The target is Gp62.

Target sequence: MVYRSRMNTPSQLSPFETLCLAVSLCDSQADFARRVGVSPQAASNWIKRDRRAPIEACPFVERAVDDPRVVCETLRPDYQGWVVLRQLMLRGDESLREQKELAG

Starting minibinder sequence: DELRRRLFRIFAENRGRFDAPAGGDPDVEDVIDVVKVLYLLKEAVGKDIDFELAFEMLSEQTGVPVDSVRSYWERFKELVEELRQ

Co-folded model of the target and the binder:
């Protein structure tokens, strides 16, 4: 039996598995919600109902857990707008980083 | 932090008012998702956003005309600001 199994290997995390990993890196689901800046009900809805984070929350989830496995592109690989958002966020991060250096 | 939490609540409670019109054009939905992020970055984080560049980039990526992208942003902003009062 010869098969091509490259596309469905269990080693790649789904959007849901990535979201669950993000929660597991926090002290609790409530702690996850607090770090991201959402209500506990919103975090519960993402996990139980939506099975993925909404696009608008992804940058904040990424920042909240600070882990290379949990980034916008793994939380929502179906969304192609991350290239645009990365460029806009990178420019904003450069400005914030420059302010931090001046204050230090 | 409190503003960010309030904005996420507004987005969640009013999702049907922000989404694309009936039928749900996926390209317009992509634009709306990005404008939600841009609003949060501008208002809750304080990032300096080059909006005209953002509109042009979104238009190129999605095929939505730039004037339409700008209109979706303006309508989104007006609705969010109304709901924040």
């Amino acid at each position: 039996m010869v098969y091509r199994s490259r596309m469905n290997t269990p080693s790649q995390l789904s959007p849901f598995e990535t979201l669950c990993l993000a929660v597991s890196l926090c002290d609790s689901q409530a702690d996850f919600a607090r770090r991201v800046g959402v209500s506990p009900q919103a975090a519960s809805n993402w996990i139980k109902r939506d099975r993925r984070a909404p696009i608008e929350a992804c940058p904040f989830v990424e920042r909240a857990v600070d882990d290379p496995r949990v980034v916008c592109e793994t939380l929502r690989p179906d969304y192609q707008g991350w290239v645009v958002l990365r460029q806009l966020m990178l420019r904003g991060d450069e400005s914030l980083r420059e302010q931090k250096e001046l204050a230090g | 932090d409190e503003l960010r939490r309030r904005l996420f609540r507004i987005f969640a409670e009013n999702r049907g008012r922000f989404d694309a019109p009936a039928g749900g054009d996926p390209d317009v939905e992509d634009v709306i998702d990005v404008v939600k992020v841009l609003y949060l970055l501008k208002e809750a984080v304080g990032k300096d956003i080059d909006f005209e560049l953002a509109f042009e980039m979104l238009s190129e990526q999605t095929g939505v005309p730039v004037d339409s992208v700008r209109s979706y942003w303006e309508r989104f902003k007006e609705l969010v600001e109304e709901l924040r009062q």

All structures and binding effects described here were predicted by computation, and none is an experimental measurement.

## Mutant 1: D30->E

Binder D30, in helix 2, rested against target Y79 and hydrogen-bonded to it through the backbone. D30->E was predicted to be tolerated, with no real gain, and the starting design remained the baseline. The longer glutamate still touched Y79 but lost the hydrogen bond, apparently at little cost.

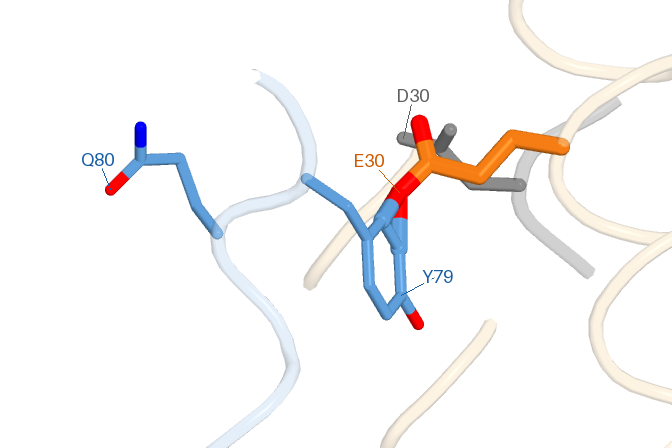
D30->E beside target Y79 and Q80, with the old side chain in gray, the new one in orange and target residues in blue. These views use one predicted model apiece and draw its polar contacts as dashes; the description keeps to bonds found in a majority of the models.

## Mutant 2: R4->W

R4->W replaced a helix 1 arginine that hydrogen-bonded to the backbone of target V36 and lay against target F60. The mutant was a poorer predicted binder and was set aside. Tryptophan kept the F60 contact and reached target R63, while binder F8 picked up target G37. These additions probably could not repay the lost hydrogen bond.

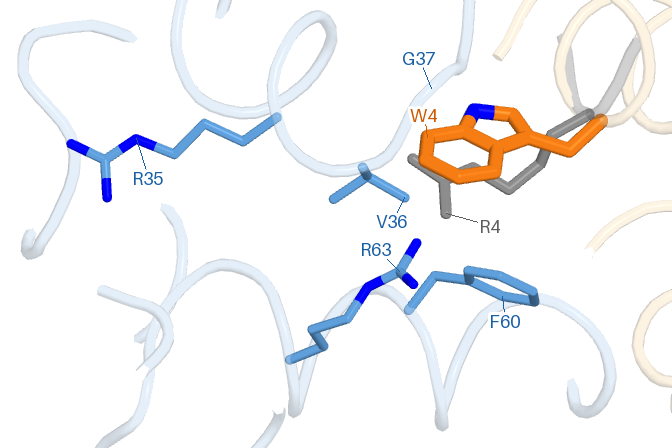
R4->W with target V36, G37, F60 and R63.

## Mutant 3: K47->M

Binder K47, in the loop between helices 2 and 3, touched target G92 and formed a salt bridge with target D93. K47->M was predicted to boost binding greatly, and this mutant became the baseline.

Methionine gave up the salt bridge and settled against target M89, G92 and L96. Elsewhere, binder L38 met target L85, and binder L53 met target R91. A flexible nonpolar side chain likely suited the patch around M89 and L96 better than a charged one, since an exposed salt bridge often gains little in competition with water.

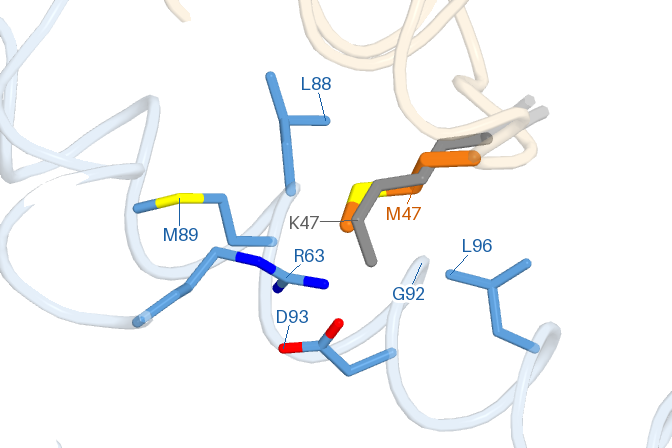
K47->M among target M89, G92, D93 and L96.

## Mutant 4: L40->W

L40->W enlarged a helix 2 residue that sat against target E56 and F60. The change was predicted to be severely damaging and was not kept. Tryptophan touched the same two residues, and binder A44 gained contact with F60, but binder D33 drew away from target I55 and E56, and binder K36 also lost E56. The bulky ring may have wedged the neighboring part of the helix off the target.

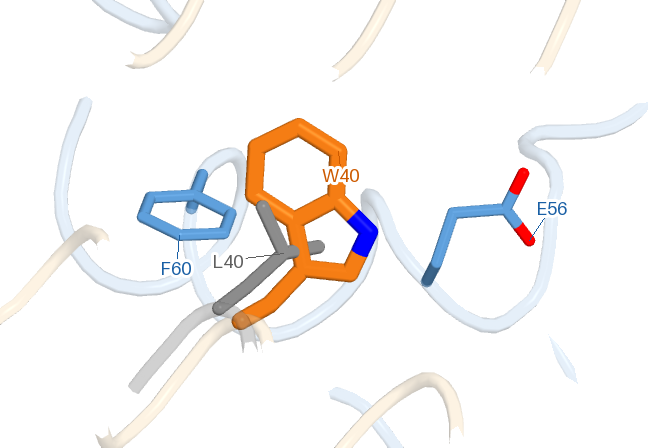
L40->W next to target E56 and F60.

## Mutant 5: F8->G and V34->M

This mutant combined F8->G in helix 1 with V34->M in helix 2. Binder F8 had nestled among target V38, E56, A57 and F60. Binder V34 had touched target Y79 and L85, with a backbone hydrogen bond to Y79. Predicted binding was about the same, so the baseline stood.

Glycine made no lasting contact, whereas methionine kept the valine's interactions and added target G81. The wider interface shifted too: binder L38 and L53 met target L88, for example, while binder L41 lost target M89. New contacts may have offset the missing ring, but the two changes could not be judged separately.

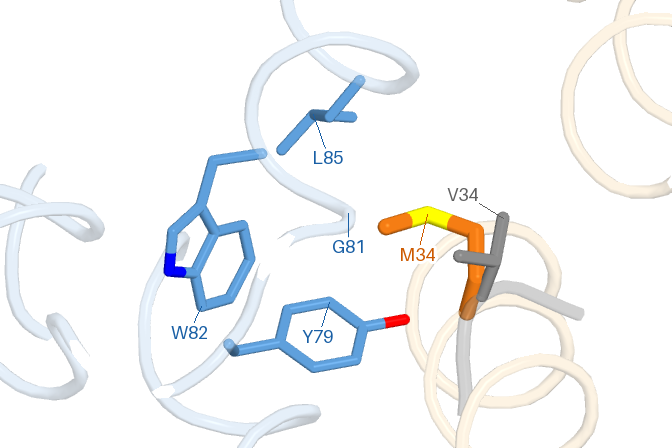
V34->M with target Y79, G81, W82 and L85.

## Mutant 6: F11->H

In helix 1, binder F11 only grazed target E56. F11->H was predicted to diminish binding and was dropped. Histidine was just as marginal a contact, but binder K36 lost touch with E56 and binder D33 moved away from it. The contacts at position 11 did not explain the result. Possibly the more hydrophobic phenylalanine helped hold the binder's own helices in place.

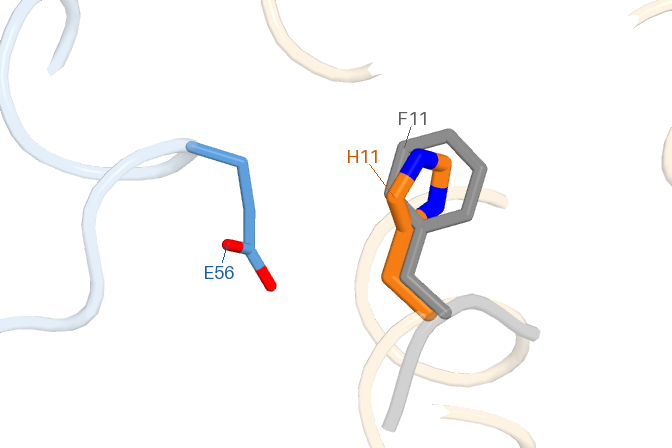
F11->H near target E56.

## Mutant 7: R5->S and L41->R

R5->S altered a helix 1 residue that, in the baseline, lightly brushed target G37, V38 and S39. It came with L41->R, at a helix 2 leucine lying against target M89. Together they gave a much poorer predicted binder, and neither was carried forward.

Serine formed a backbone-to-backbone hydrogen bond with G37, and the new arginine still reached M89. However, binder L38 lost target L85, and binder V45 lost target F60. A charge introduced into a hydrophobic stretch of the interface was a plausible cause, though the pairing left the blame unassigned.

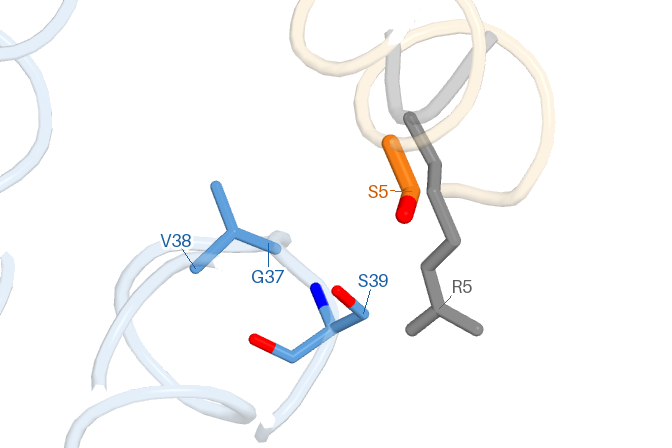
R5->S beside target G37, V38 and S39.

## Mutant 8: R5->E

R5->E reversed the charge of the same binder arginine, at the fringe of target G37, V38 and S39. The change was predicted to be tolerated, leaving the baseline as it was. Glutamate made the backbone hydrogen bond to G37 and lay more firmly against V38 and S39. Charge seemed to matter little here, which cast suspicion on L41->R in the previous mutant without clearing serine.

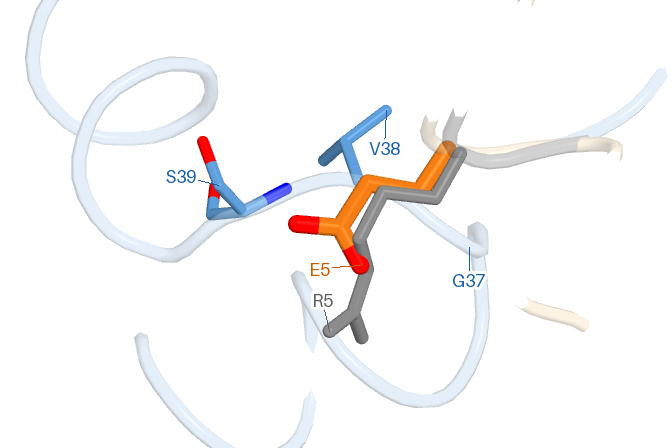
R5->E alongside target G37, V38 and S39.

## Mutant 9: F8->G and D30->E

F8->G removed the binder ring seated among target V38, E56, A57 and F60, while D30->E lengthened the residue whose backbone bonded to target Y79. The pair was predicted to be damaging and was discarded.

Glycine again had no stable partner. Glutamate kept the hydrogen bond, touched target Y79 and Q80, and bonded to the backbone of target G81, but binder D33 lost target I55 and binder L58 lost target V84. Since D30->E alone had been neutral in the starting design, the missing ring was the likelier cause.

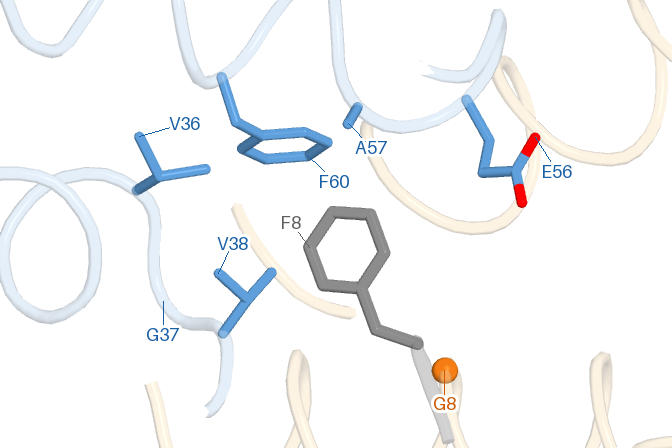
F8->G with target V38, E56, A57 and F60.

## Mutant 10: D33->L

Binder D33, in helix 2, contacted target I55 and Y79 and sat close to the like charge of target E56. D33->L made no appreciable difference to predicted binding and was not adopted. Leucine preserved both contacts and removed the pairing of negative charges, which suggested that the repulsion had been a small burden at most.

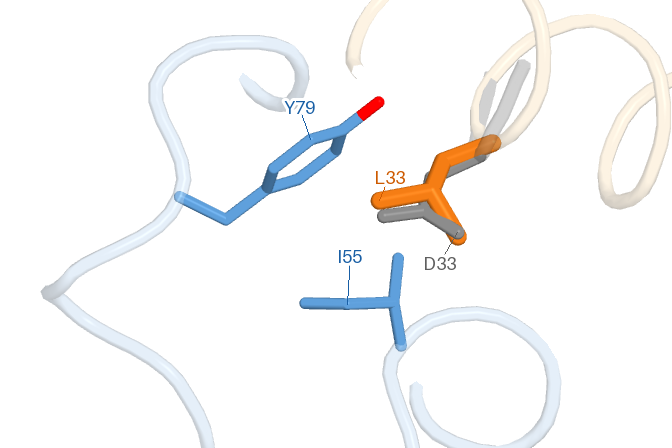
D33->L next to target I55 and Y79.

## Mutant 11: F8->T

F8->T put a small polar side chain where the binder's phenylalanine had met target V38, E56, A57 and F60. It was predicted to diminish binding sharply, and the baseline was retained.

Threonine found no consistent contact, and helix 2 loosened as well, with binder V37 losing target I55 and binder L40 losing target E56. Loss of the ring probably contributed. It could not be the whole explanation, because both glycine mutants had fared better, although each carried a second change.

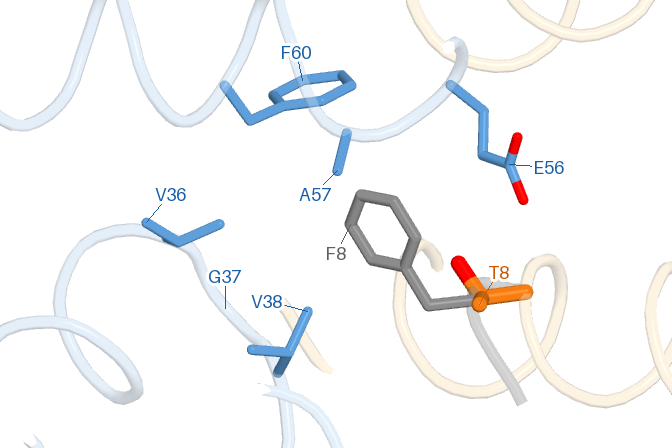
F8->T among target V38, E56, A57 and F60.

## Mutant 12: A54->L

A54->L added bulk to helix 3, where the binder's alanine touched target L88. The result was a poorer predicted binder, so alanine stayed. Leucine kept that contact, binder L38 and L53 also reached L88, and binder M47 reached target D93. The added contacts did not account for the decline, though crowding around L88 was one possibility.

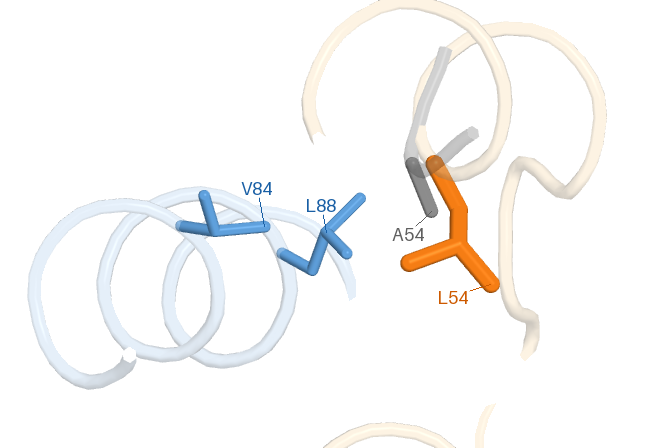
A54->L with target V84 and L88.

## Mutant 13: M47->E

In the binder's loop, M47 lay along target M89, G92 and L96. M47->E was predicted to be damaging, and methionine was retained. Glutamate abandoned those contacts for a salt bridge with target R63. Side chains of either charge had now formed a salt bridge from this position and both had trailed methionine, supporting the inference that covering the nonpolar patch mattered more.

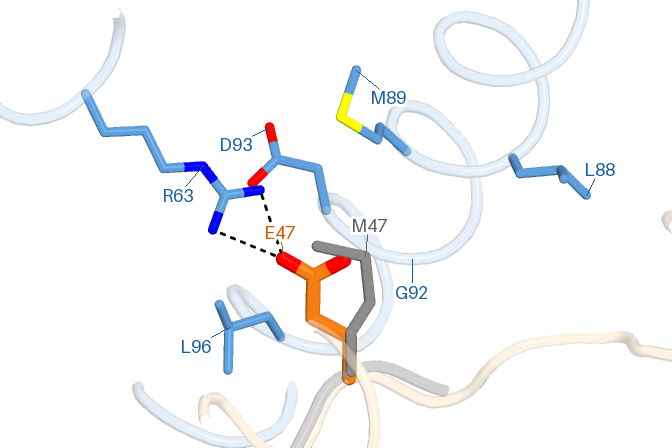
M47->E with target R63, M89, G92 and L96.

## Mutant 14: V37->T and M57->L

V37->T changed a helix 2 residue in contact with target I55, E56 and L85, and M57->L changed a helix 3 residue against target V84 and Q87. The combination was predicted to be tolerated but did not displace the baseline.

Threonine kept L85 and traded I55 and E56 for target P59. Leucine retained the methionine's partners, and binder L38 gained target L88. Both replacements were close in size to the originals, which may explain how easily they were accommodated.

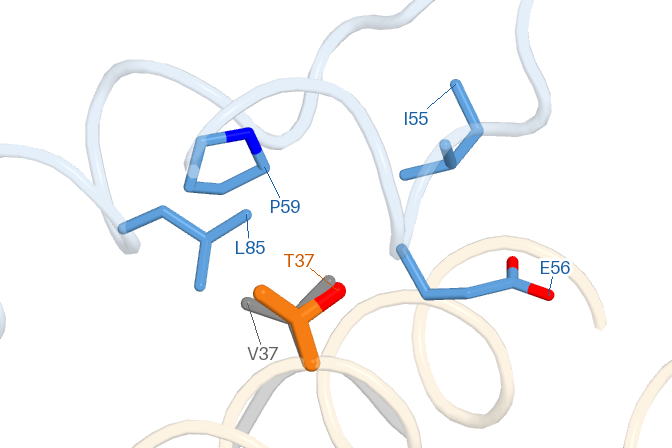
V37->T among target I55, E56, P59 and L85.

## Mutant 15: D1->S and D48->L

D1->S and D48->L removed two acidic binder residues. D1, at the N terminus, had skimmed target G37, and D48, in the loop after helix 2, had only faint contact with target G92 and S95. The pair was predicted to be advantageous, and both changes entered the baseline.

Serine had no persistent contact, while leucine rested on S95. Binder L38 also gained target L88, and binder M47 gained target D93. A closer fit of the loop against the target helix was a reasonable explanation, but neither change was tested alone.

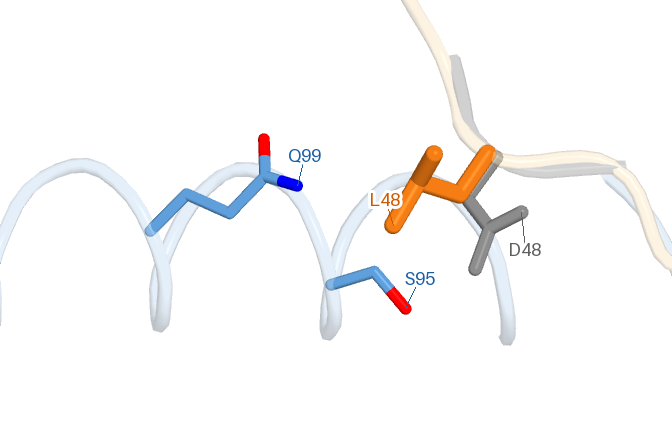
D48->L beside target S95 and Q99.

## Mutant 16: L40->W

L40->W was applied to the updated baseline, in which the binder's leucine still touched target E56 and F60. This mutant was a far poorer predicted binder and was rejected. No reliable bound arrangement emerged, so the tryptophan's contacts could not be described. Two large losses in different backgrounds suggested that the site had too little room for it.

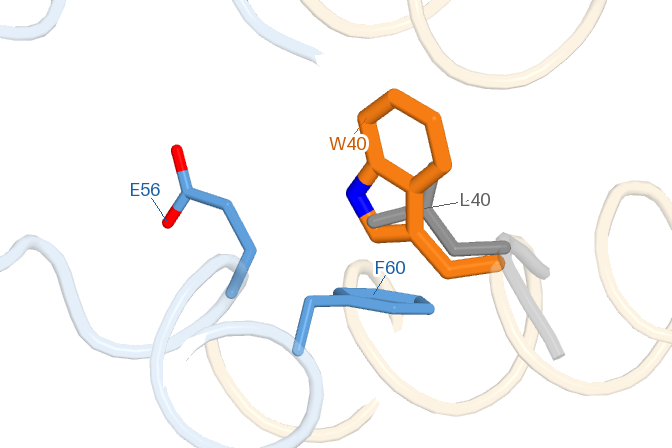
L40->W with target E56 and F60.

## Mutant 17: K36->A

Binder K36, in helix 2, leaned on target E56. With K36->A, predicted binding was essentially unchanged, and lysine was kept. Alanine scarcely reached E56. Binder M47 exchanged target D93 for target M89, while binder V37 and L38 lost target P59 and L88, respectively. Despite its complementary charge, the lysine appeared to contribute little.

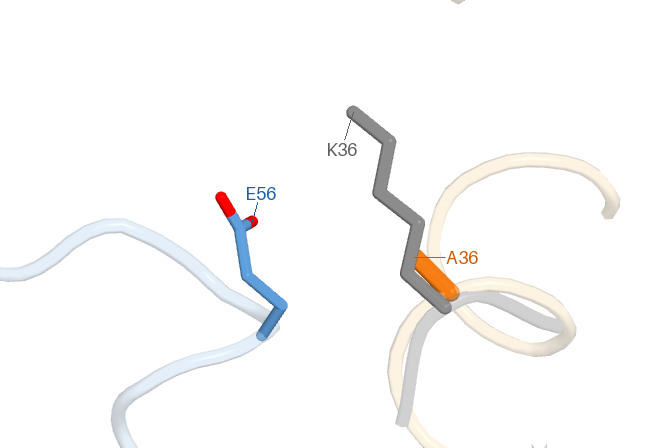
K36->A near target E56.

## Mutant 18: V34->A

V34->A trimmed the helix 2 valine that touched target Y79 and L85 and bonded to Y79 through its backbone. The mutant was a better predicted binder and became the baseline.

Alanine kept the hydrogen bond and the L85 contact but no longer pressed against Y79. Binder V37 also lost target P59, and binder L38 lost target L88. These losses offered no explanation for the gain. Alanine favors helices more than the beta-branched valine does, so it may have steadied helix 2.

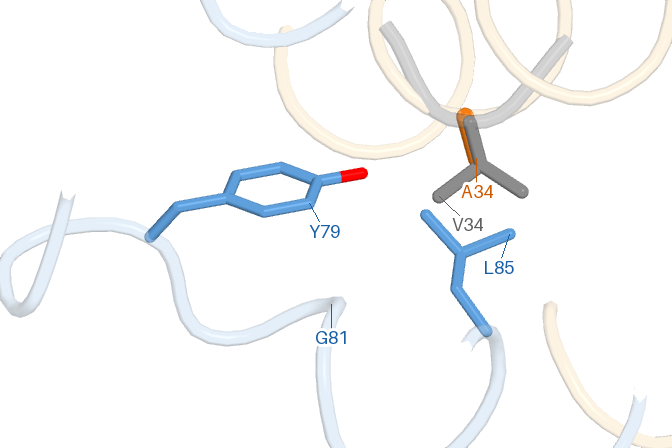
V34->A with target Y79, G81 and L85.

## Mutant 19: L53->Q

In helix 3, binder L53 lay against target R91. L53->Q was predicted to be tolerated, without benefit, and the baseline held. Glutamine made only glancing contact with R91, suggesting that this interaction carried little weight.

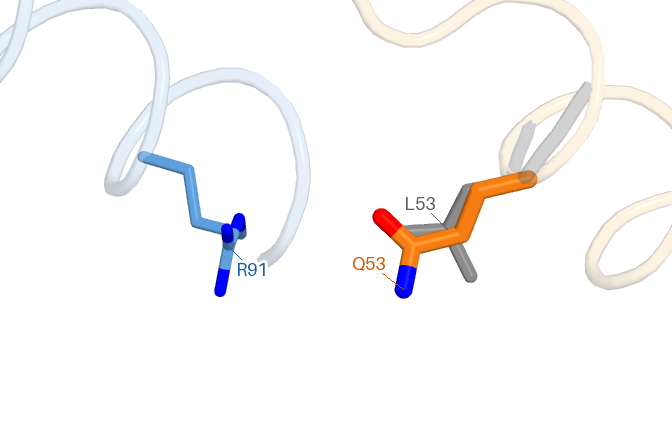
L53->Q beside target R91.

## The best design and what the predictions favor

Mutant 18 was the best design overall, carrying D1->S, V34->A, K47->M and D48->L. It was a far better predicted binder than the starting design, and its interface was modelled with confidence.

Final sequence: SELRRRLFRIFAENRGRFDAPAGGDPDVEDVIDAVKVLYLLKEAVGMLIDFELAFEMLSEQTGVPVDSVRSYWERFKELVEELRQ

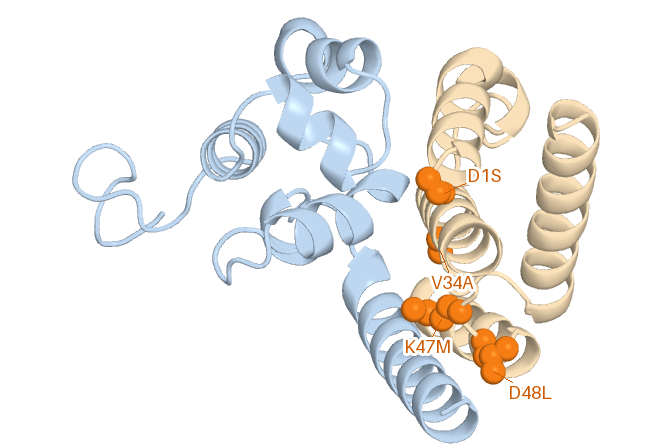
The whole final complex, with Gp62 in pale blue, the binder in pale orange and the side chains that differ from the start as orange spheres.

The predictions favored a binder that covered the nonpolar surfaces of Gp62 with side chains of fitting size. The clearest preference was for methionine at binder position 47, against target M89, G92 and L96, where lysine and glutamate did worse despite their salt bridges. Leucine at binder position 48, reaching target S95 and Q99, was favored jointly with serine at position 1.

Around target F60 and E56, the predictions favored binder R4 with its hydrogen bond to the backbone of target V36, phenylalanines at binder positions 8 and 11, and leucine at 40. Removing binder F8 was tolerated only alongside V34->M. Alanine was preferred to valine at binder position 34, facing target L85, and to leucine at 54, facing target L88.

The changes to avoid, on these predictions, were tryptophan at binder positions 4 and 40, threonine at 8, histidine at 11, added bulk at 54, a charge at 47 and, less certainly, arginine at 41. Binder positions 5, 30, 33, 36 and 53 each accepted a substitution with little predicted effect, as did 37 and 57 together, making them the likeliest places to allow variation.